Designing a nanobody against a NifU C-terminal domain

How does a binder grip a surface that mixes oily and charged side chains? The target, a NIF system FeS cluster assembly NifU C-terminal domain-containing protein, offers a largely helical site where methionines, leucines and valine lie alongside lysine, arginine and aspartate. Nonpolar groups gain from being covered, while polar groups that give up their water need a partner in return. Every structure and outcome here is computed, so each statement about binding is a prediction rather than a measurement.

Target sequence: MREKVESALAKVRPALQADGGDVELVEVSEGVVKLKLKGACAGCPMSAMTLRDGIERLLKEQIPEIKEVVSV

Starting nanobody sequence: DVQLVESGGGSVQAGGSLRLSCAASGKISDGYVMGWFRQAPGKEREGVAAGSRSGGSTYYADSVKGRFTVSLDNAENTVYLQMNSLKPEDTALYYCAAMQLLPDSSGRYVFNSYWGQGTQVTVSS

Modelled complex:
Amino acid sequence: MREKVESALAKVRPALQADGGDVELVEVSEGVVKLKLKGACAGCPMSAMTLRDGIERLLKEQIPEIKEVVSV
Amino acid sequence: DVQLVESGGGSVQAGGSLRLSCAASGKISDGYVMGWFRQAPGKEREGVAAGSRSGGSTYYADSVKGRFTVSLDNAENTVYLQMNSLKPEDTALYYCAAMQLLPDSSGRYVFNSYWGQGTQVTVSS
Repeated sequence: MREKVESALAKVRPALQADGGDVELVEVSEGVVKLKLKGACAGCPMSAMTLRDGIERLLKEQIPEIKEVVSV
Repeated sequence: DVQLVESGGGSVQAGGSLRLSCAASGKISDGYVMGWFRQAPGKEREGVAAGSRSGGSTYYADSVKGRFTVSLDNAENTVYLQMNSLKPEDTALYYCAAMQLLPDSSGRYVFNSYWGQGTQVTVSS
């Protein structure tokens, strides 16, 4: 599970890193993915919400067992 | 093609209130987040508030928590910003934005965004 999630996150990291941000995978448990937003993305409401929603959509398409994505 | 149009800006004394509106002129999918940025002269643009069209979630910058409320009317494709207890440091050009993380033609994910032209808010002491 964790490896599949990390592989899917690789699709979004270049865009984050280009904007001065990043994302850390904290935990995957019982279909819940916990992420930590880093850098410029962590302090901007629009970026943070857009990223979380976008990653959740991507993960659910790639990994049917995923229930939700939360930021910690 | 989508155009975002802000309204409701103006001048107000400190302690006052204003309500900004932003209407989309085209169809925006329910996957877009809508919200507000602001930029004061000589400063970098900063995010103010965001609302999810699909989940009802909201986020706020620390500097405006408790004073500003973002809300969305999905039937009207409109986002609002209620600004209370205004301070002179809130003086800025306020921009409406819509953003979604989408794959490009190469399959890499990028932020896709639409922006309004901005509405001026001036708070005098």

Numbering runs sequentially along each chain, without an antibody scheme. At the start, binder V33 in CDR1, framework F37, A50 and Y59 in CDR2, and M99 in CDR3 gather around the target's C44 to T50 stretch. Binder L101, Y109 and F111 extend CDR3's reach to target V12, L16, G54 and L58. Every swap is in the binder, and each candidate is made from and compared with the incumbent, the best design so far.

What happens with G35L/S57K, which enlarges a CDR1 glycine and adds a positive charge to CDR2? Result: the candidate ranks far worse. Binder G35 only grazes target M46, as binder S57 does target M49 and R52, and the new design has no reliable pose. Leucine may crowd M46, or lysine may repel R52, but the paired swaps cannot be judged separately.

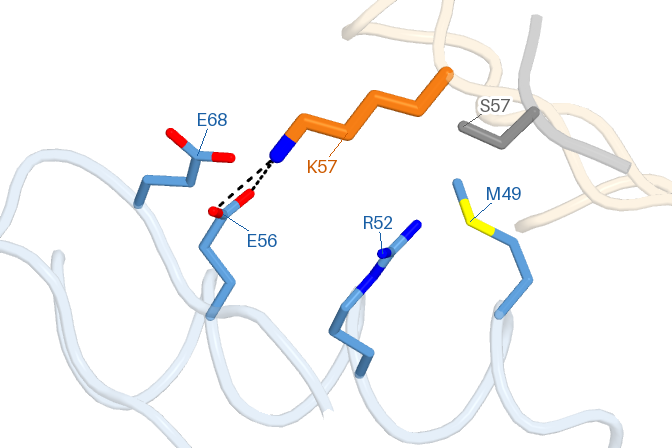
The S57K swap with target M49, R52, E56 and E68, showing the old side chain in gray, the new one in orange and target residues in blue. Each close-up shows one of several predicted models, with close polar atoms joined by dashes; the text goes by what most predictions agree on, which may be fewer bonds.

Does CDR1 have use for an aromatic ring, as in V33Y? Result: the swap is predicted to destabilize the complex. The valine nestles against target M46, M49 and T50, whereas the tyrosine design cannot be placed with confidence. The ring is probably too large for a space that a compact side chain already fills.

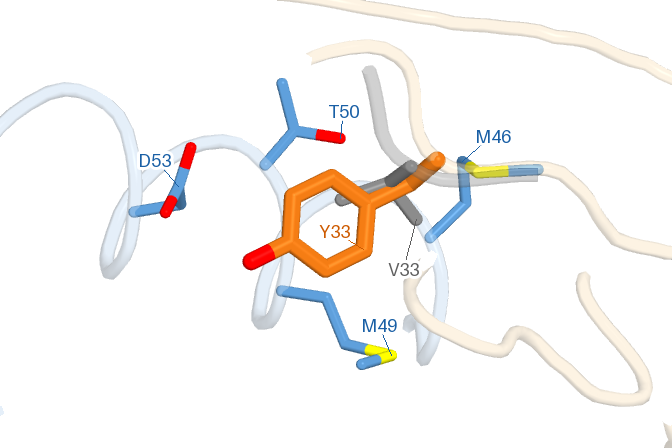
V33Y with target M46, M49, T50 and D53.

What about R108K, trading one positive side chain for another in CDR3? Result: the ranking is essentially unchanged, and the incumbent stays. Arginine brushes target K11 and lysine brushes target P14, while binder V33 loses its hold on target T50. Neither side chain engages much, which suggests a peripheral position.

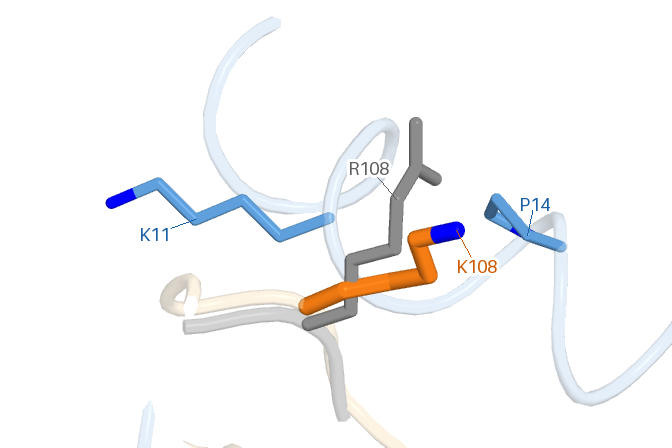
R108K with target K11 and P14.

How much does a CDR2 hydroxyl matter, when S52G removes it? Result: the candidate ranks about level and is not adopted. The serine rests against target M49 and hydrogen bonds to target D53, while glycine keeps only a faint touch on M49. That bond may be worth little because water can serve the aspartate equally well.

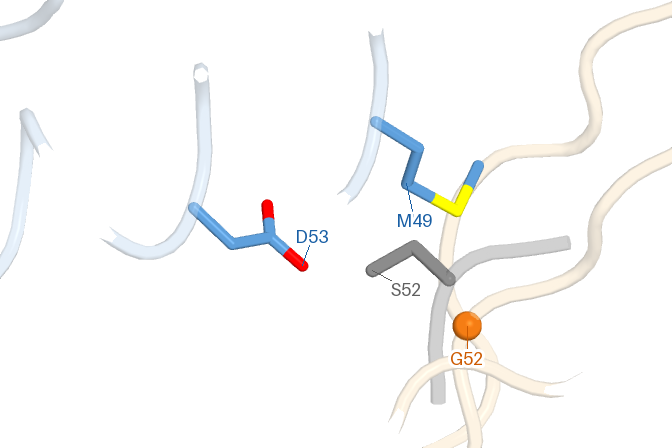
S52G with target M49 and D53.

How do neighboring isoleucines fare in CDR1, with M34I/G35I? Result: a large destabilization is predicted. Both original residues only skim target M46, and no dependable pose emerges after the swaps. Branched side chains here might obstruct M46 or disturb the nanobody's own core, though neither swap can be singled out.

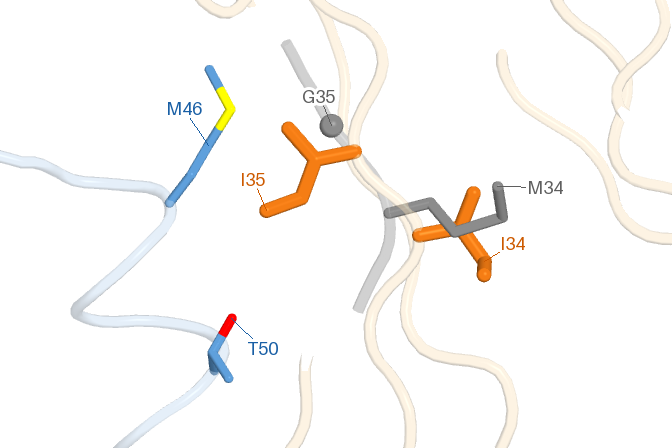
M34I and G35I with target M46 and T50.

Can a single methyl group in CDR1, G31A, make a difference? Result: it is predicted to stabilize the complex, and the candidate becomes the incumbent. The glycine lightly touches target R57, yet alanine has no lasting target contact. Elsewhere, binder A97 gains target M46 and binder F111 gains target S47, while binder A50, S52 and Y59 lose their packing against target P45, M49 and A48, respectively. Alanine may restrict the loop and shift how the binder sits, but its own contacts do not explain the gain.

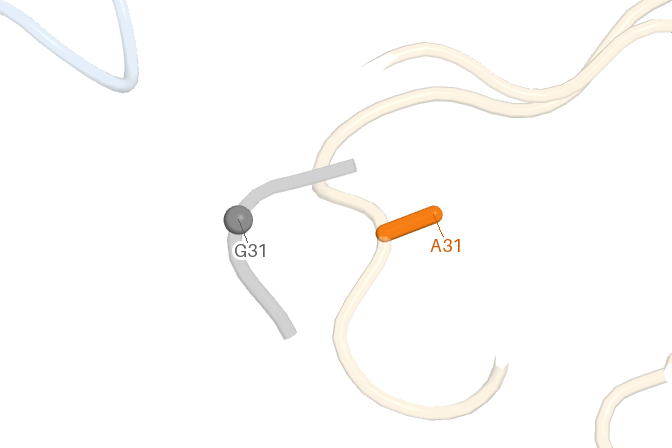
G31A, with the old binder laid onto the new pose and no target residue close enough to be drawn.

What does a small polar side chain do in CDR1, with G35T alone? Result: the candidate ranks far worse. Glycine's light contact with target M46 gives way to a design with no trustworthy pose. This time the cost belongs to position 35, where threonine plausibly brings both bulk and an unpaired hydroxyl into tight, nonpolar surroundings.

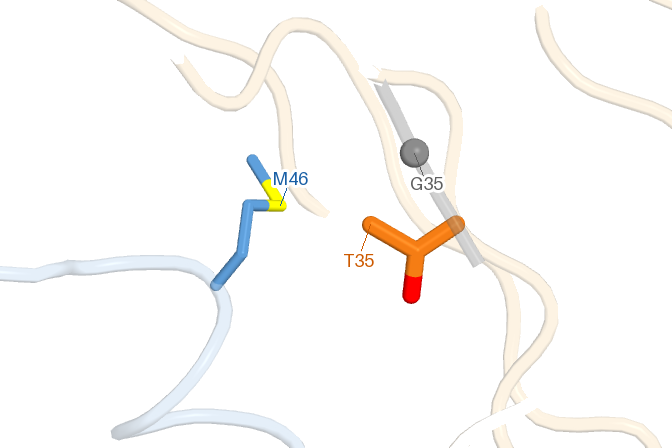
G35T with target M46.

What follows from making a CDR1 tyrosine acidic, Y32D? Result: the design ranks worse. The tyrosine has no persistent target contact, while aspartate forms a salt bridge with target R57, and binder L101 gains a backbone hydrogen bond to that arginine. These additions do not account for the decline. Perhaps the ring supports the binder's loops, or the charge costs more to strip of water than the bridge repays.

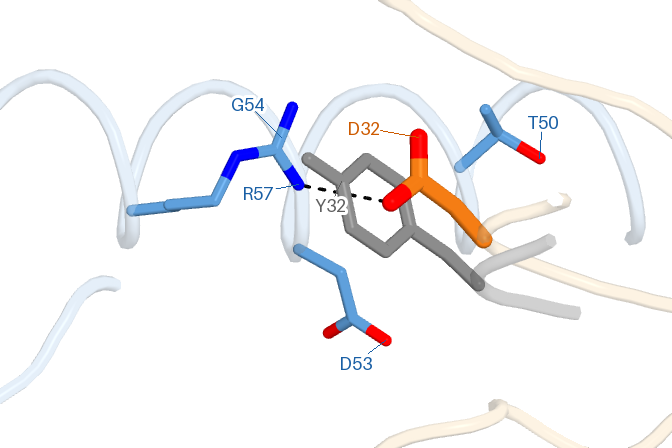
Y32D with target T50, D53, G54 and R57.

Suppose CDR3 takes on two rings, M99H/L102Y? Result: the pair is predicted to destabilize the complex greatly. Binder M99 lies across target M46, S47 and T50, and binder L102 just reaches target R57, but the candidate's pose is uncertain. A rigid, polar histidine may be a poor substitute for methionine, although the tyrosine could also be responsible.

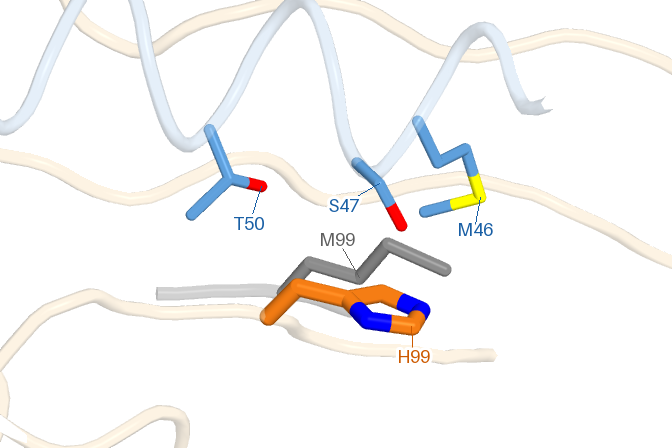
M99H with target M46, S47 and T50.

How does phenylalanine compare with leucine in CDR3, in L101F? Result: the candidate ranks better and takes over as incumbent. Leucine contacts target V12, L51 and G54. Phenylalanine keeps these and adds target A15 and T50, although binder Y109 loses its packing against target K11. The broad nonpolar ring appears to fill the space between the helices more fully, helped by the absence of a side chain on G54.

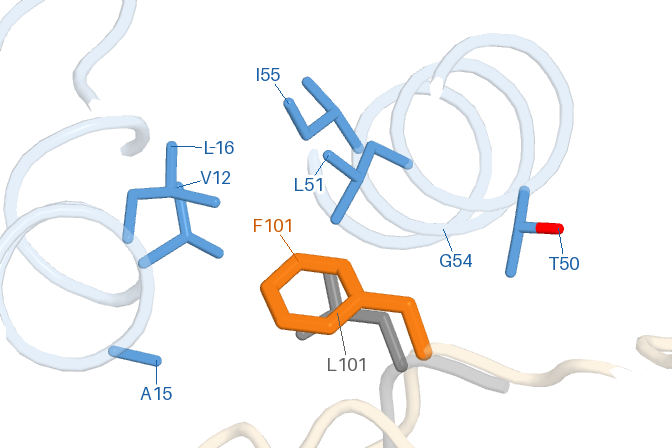
L101F with target V12, A15, L16, T50, L51, G54 and I55.

What if CDR2 exchanges a ring for a negative charge, Y59E? Result: the swap is predicted to destabilize the complex. Tyrosine leans on target P45. Glutamate retains that contact, adds target M49 and forms a salt bridge with target R52. Binder A50 also gains M49, but binder A97 loses target M46. An exposed charge pair may be worth less than a ring lying against proline.

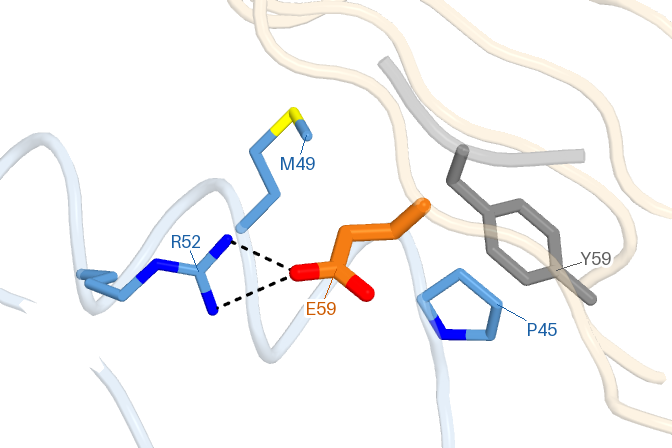
Y59E with target P45, M49 and R52.

What does adding a hydroxyl to the new CDR3 ring do, in F101Y? Result: the design ranks far worse. Tyrosine still meets target T50, L51 and G54, but it loses phenylalanine's contacts with target V12 and A15. The likely reason is that this nonpolar recess offers the hydroxyl neither room nor a partner.

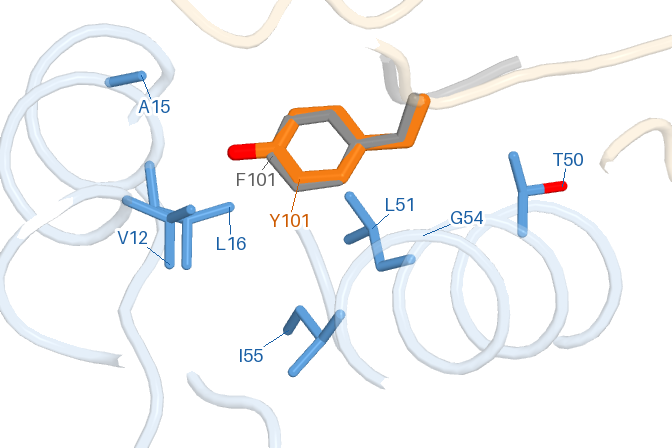
F101Y with target V12, A15, L16, T50, L51, G54 and I55.

And a small nonpolar branch in CDR1, G35V? Result: the candidate ranks worse. Valine presses against target M46, which glycine scarcely reaches, and binder Y59 gains M46 too. However, binder V33 and A97 lose that methionine, and binder F37 loses target C44. Valine seems to displace its neighbors' contacts, consistent with the poor showing of every candidate that enlarges G35.

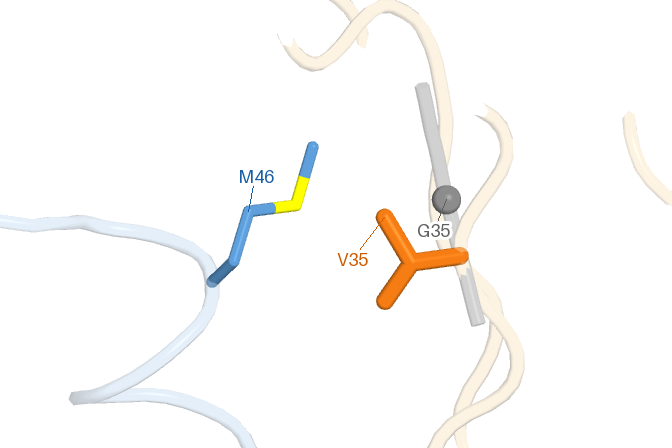
G35V with target M46.

What comes of two larger CDR3 side chains, Q100R/Y109W? Result: together they are predicted to stabilize the complex, and both enter the incumbent. At binder position 100, arginine only grazes target T50, just as glutamine does. At 109, tyrosine covers target V12 and L58, and tryptophan extends that coverage to target K11 and G54. The wider ring is a plausible source of the gain, but no candidate separates it from the arginine.

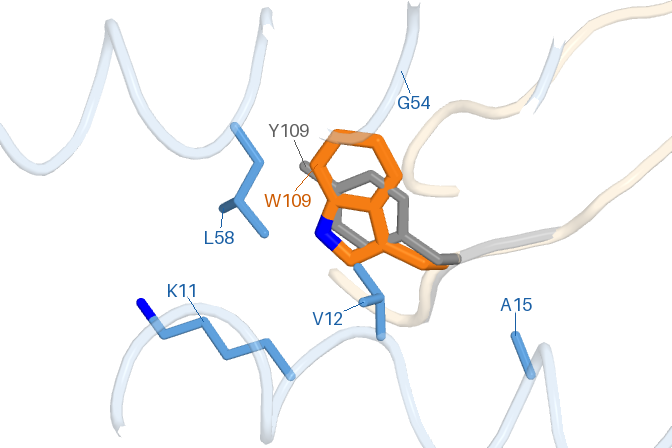
Y109W with target K11, V12, A15, G54 and L58.

What does a longer reach from CDR2 bring, with S54Y? Result: the ranking hardly moves, so the incumbent stands. Serine just brushes target D53, whereas tyrosine lies along target D53, E56 and R57 and hydrogen bonds to E56. Covering these charged residues may cost about as much in lost hydration as the new contacts return.

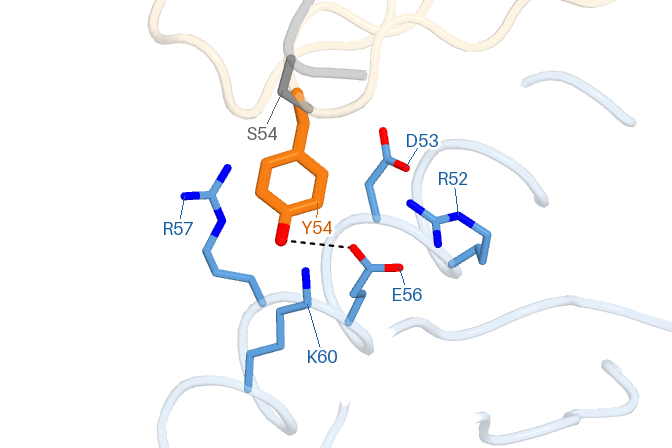
S54Y with target R52, D53, E56, R57 and K60.

Is leucine interchangeable with methionine in CDR3, as M99L asks? Result: the leucine design ranks worse. Both side chains contact target M46, S47 and T50, so the list of partners offers no explanation. Methionine's unbranched, flexible chain may simply follow this surface more closely.

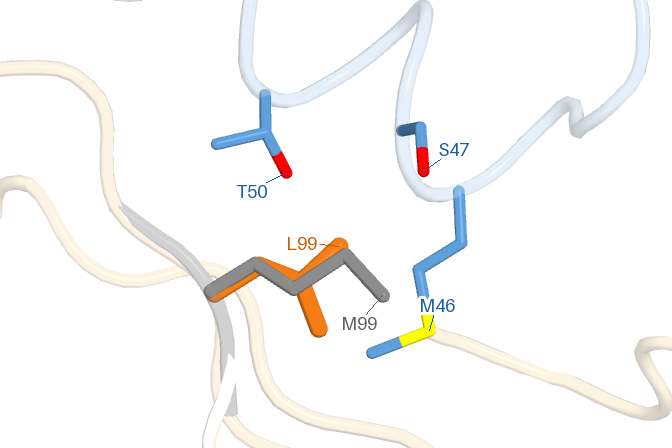
M99L with target M46, S47 and T50.

How about an aromatic ring at the same position, M99Y? Result: destabilization is predicted. Tyrosine also meets target M46, S47 and T50, and binder S57 gains target M49, but a salt bridge that the incumbent makes between binder D30 and target R57 disappears. Taken with leucine and the histidine-containing pair, this suggests that position 99 prefers a slender, adaptable side chain.

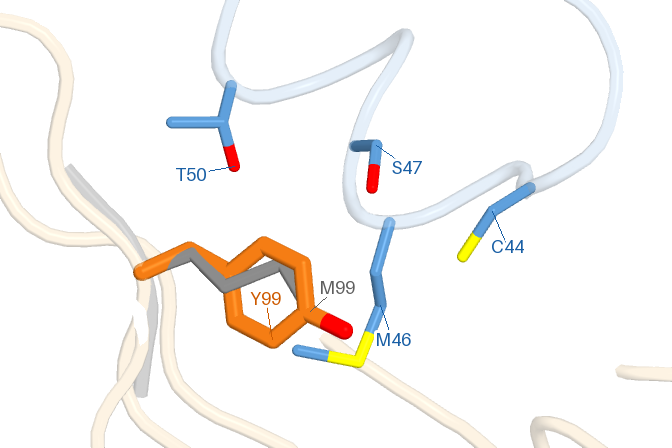
M99Y with target C44, M46, S47 and T50.

What happens when CDR1 gains a carbon and CDR3 trades a ring for an amide, V33I/F111Q? Result: the candidate ranks far worse. Isoleucine keeps valine's contacts with target M46, M49 and T50 and adds target D53. Phenylalanine covers target S47, T50 and L51, while glutamine keeps L51, hydrogen bonds to S47 and loses T50. The bridge from binder D30 to target R57 also goes. Losing the nonpolar ring is a likely cost, though crowding by isoleucine cannot be excluded.

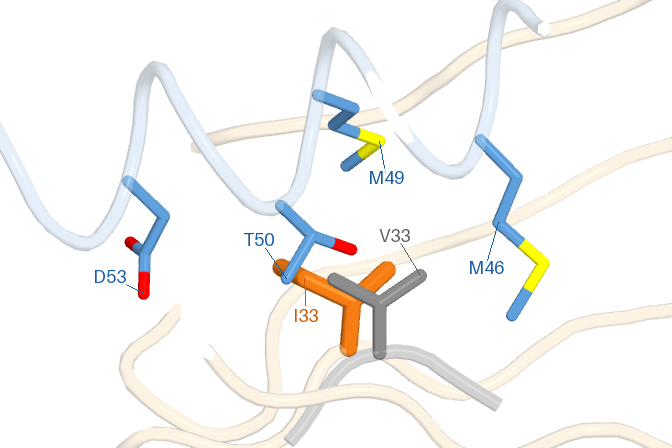
V33I with target M46, M49, T50 and D53.

How does an acid fare in place of a CDR3 leucine, L102E? Result: a large destabilization is predicted, and the incumbent remains. Leucine lightly touches target R57, but glutamate finds no stable target partner, and binder D30 loses its bridge to R57. The added charge may repel D30, or leucine may help shape the loop. Its slight direct contact alone does not explain so large a drop.

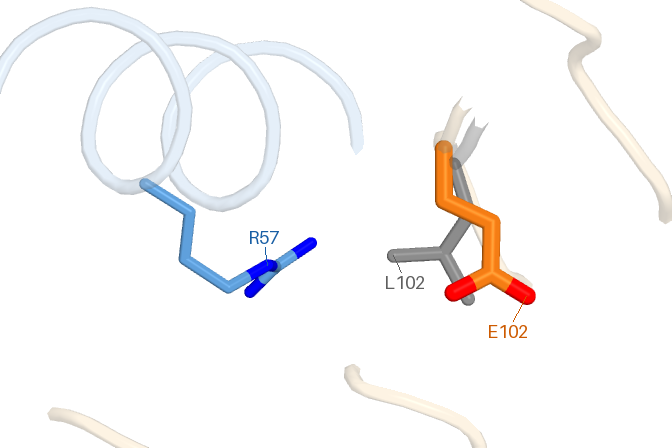
L102E with target R57.

The best design overall carries G31A/Q100R/L101F/Y109W. It ranks far better than the start, and its interface is modeled with confidence.

Final nanobody sequence: DVQLVESGGGSVQAGGSLRLSCAASGKISDAYVMGWFRQAPGKEREGVAAGSRSGGSTYYADSVKGRFTVSLDNAENTVYLQMNSLKPEDTALYYCAAMRFLPDSSGRWVFNSYWGQGTQVTVSS

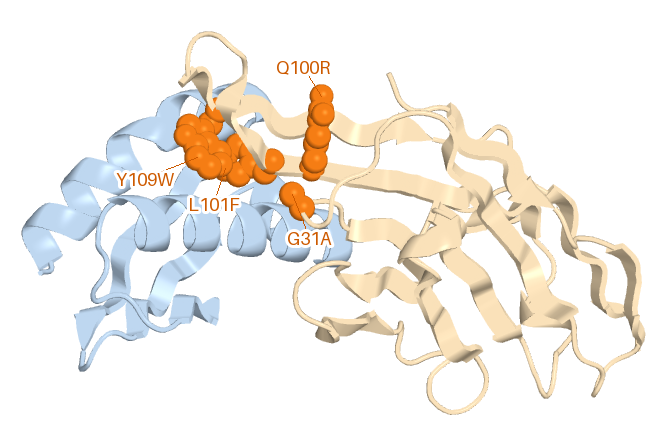
The whole final complex, with the target in pale blue, the binder in pale orange and the side chains that differ from the start as orange spheres.

So what does this target want from a binder? The predictions favor broad, largely nonpolar rings in CDR3: phenylalanine at 101 against target V12, A15, T50, L51 and G54, tryptophan at 109 over target K11, V12, G54 and L58 (tested only alongside R100), and F111 beside target S47, T50 and L51. Around target M46, they favor a close fit from compact V33 and flexible M99, supported by binder F37, A50 and A97, with glycine left at 35. They also favor alanine at binder 31, tyrosine at 59 against target P45, and leucine at 102. Binder D30 pairs with target R57, and that bridge is missing from several lower-ranked candidates, while the hydrogen bond from binder S52 appears dispensable.

The predictions argue against bulk at binder 33 or 35, a hydroxyl on the ring at 101, and acids at 32, 59 or 102. New salt bridges and hydrogen bonds at the rim bring no predicted gain in these candidates, so well-fitted nonpolar coverage is the better-supported priority.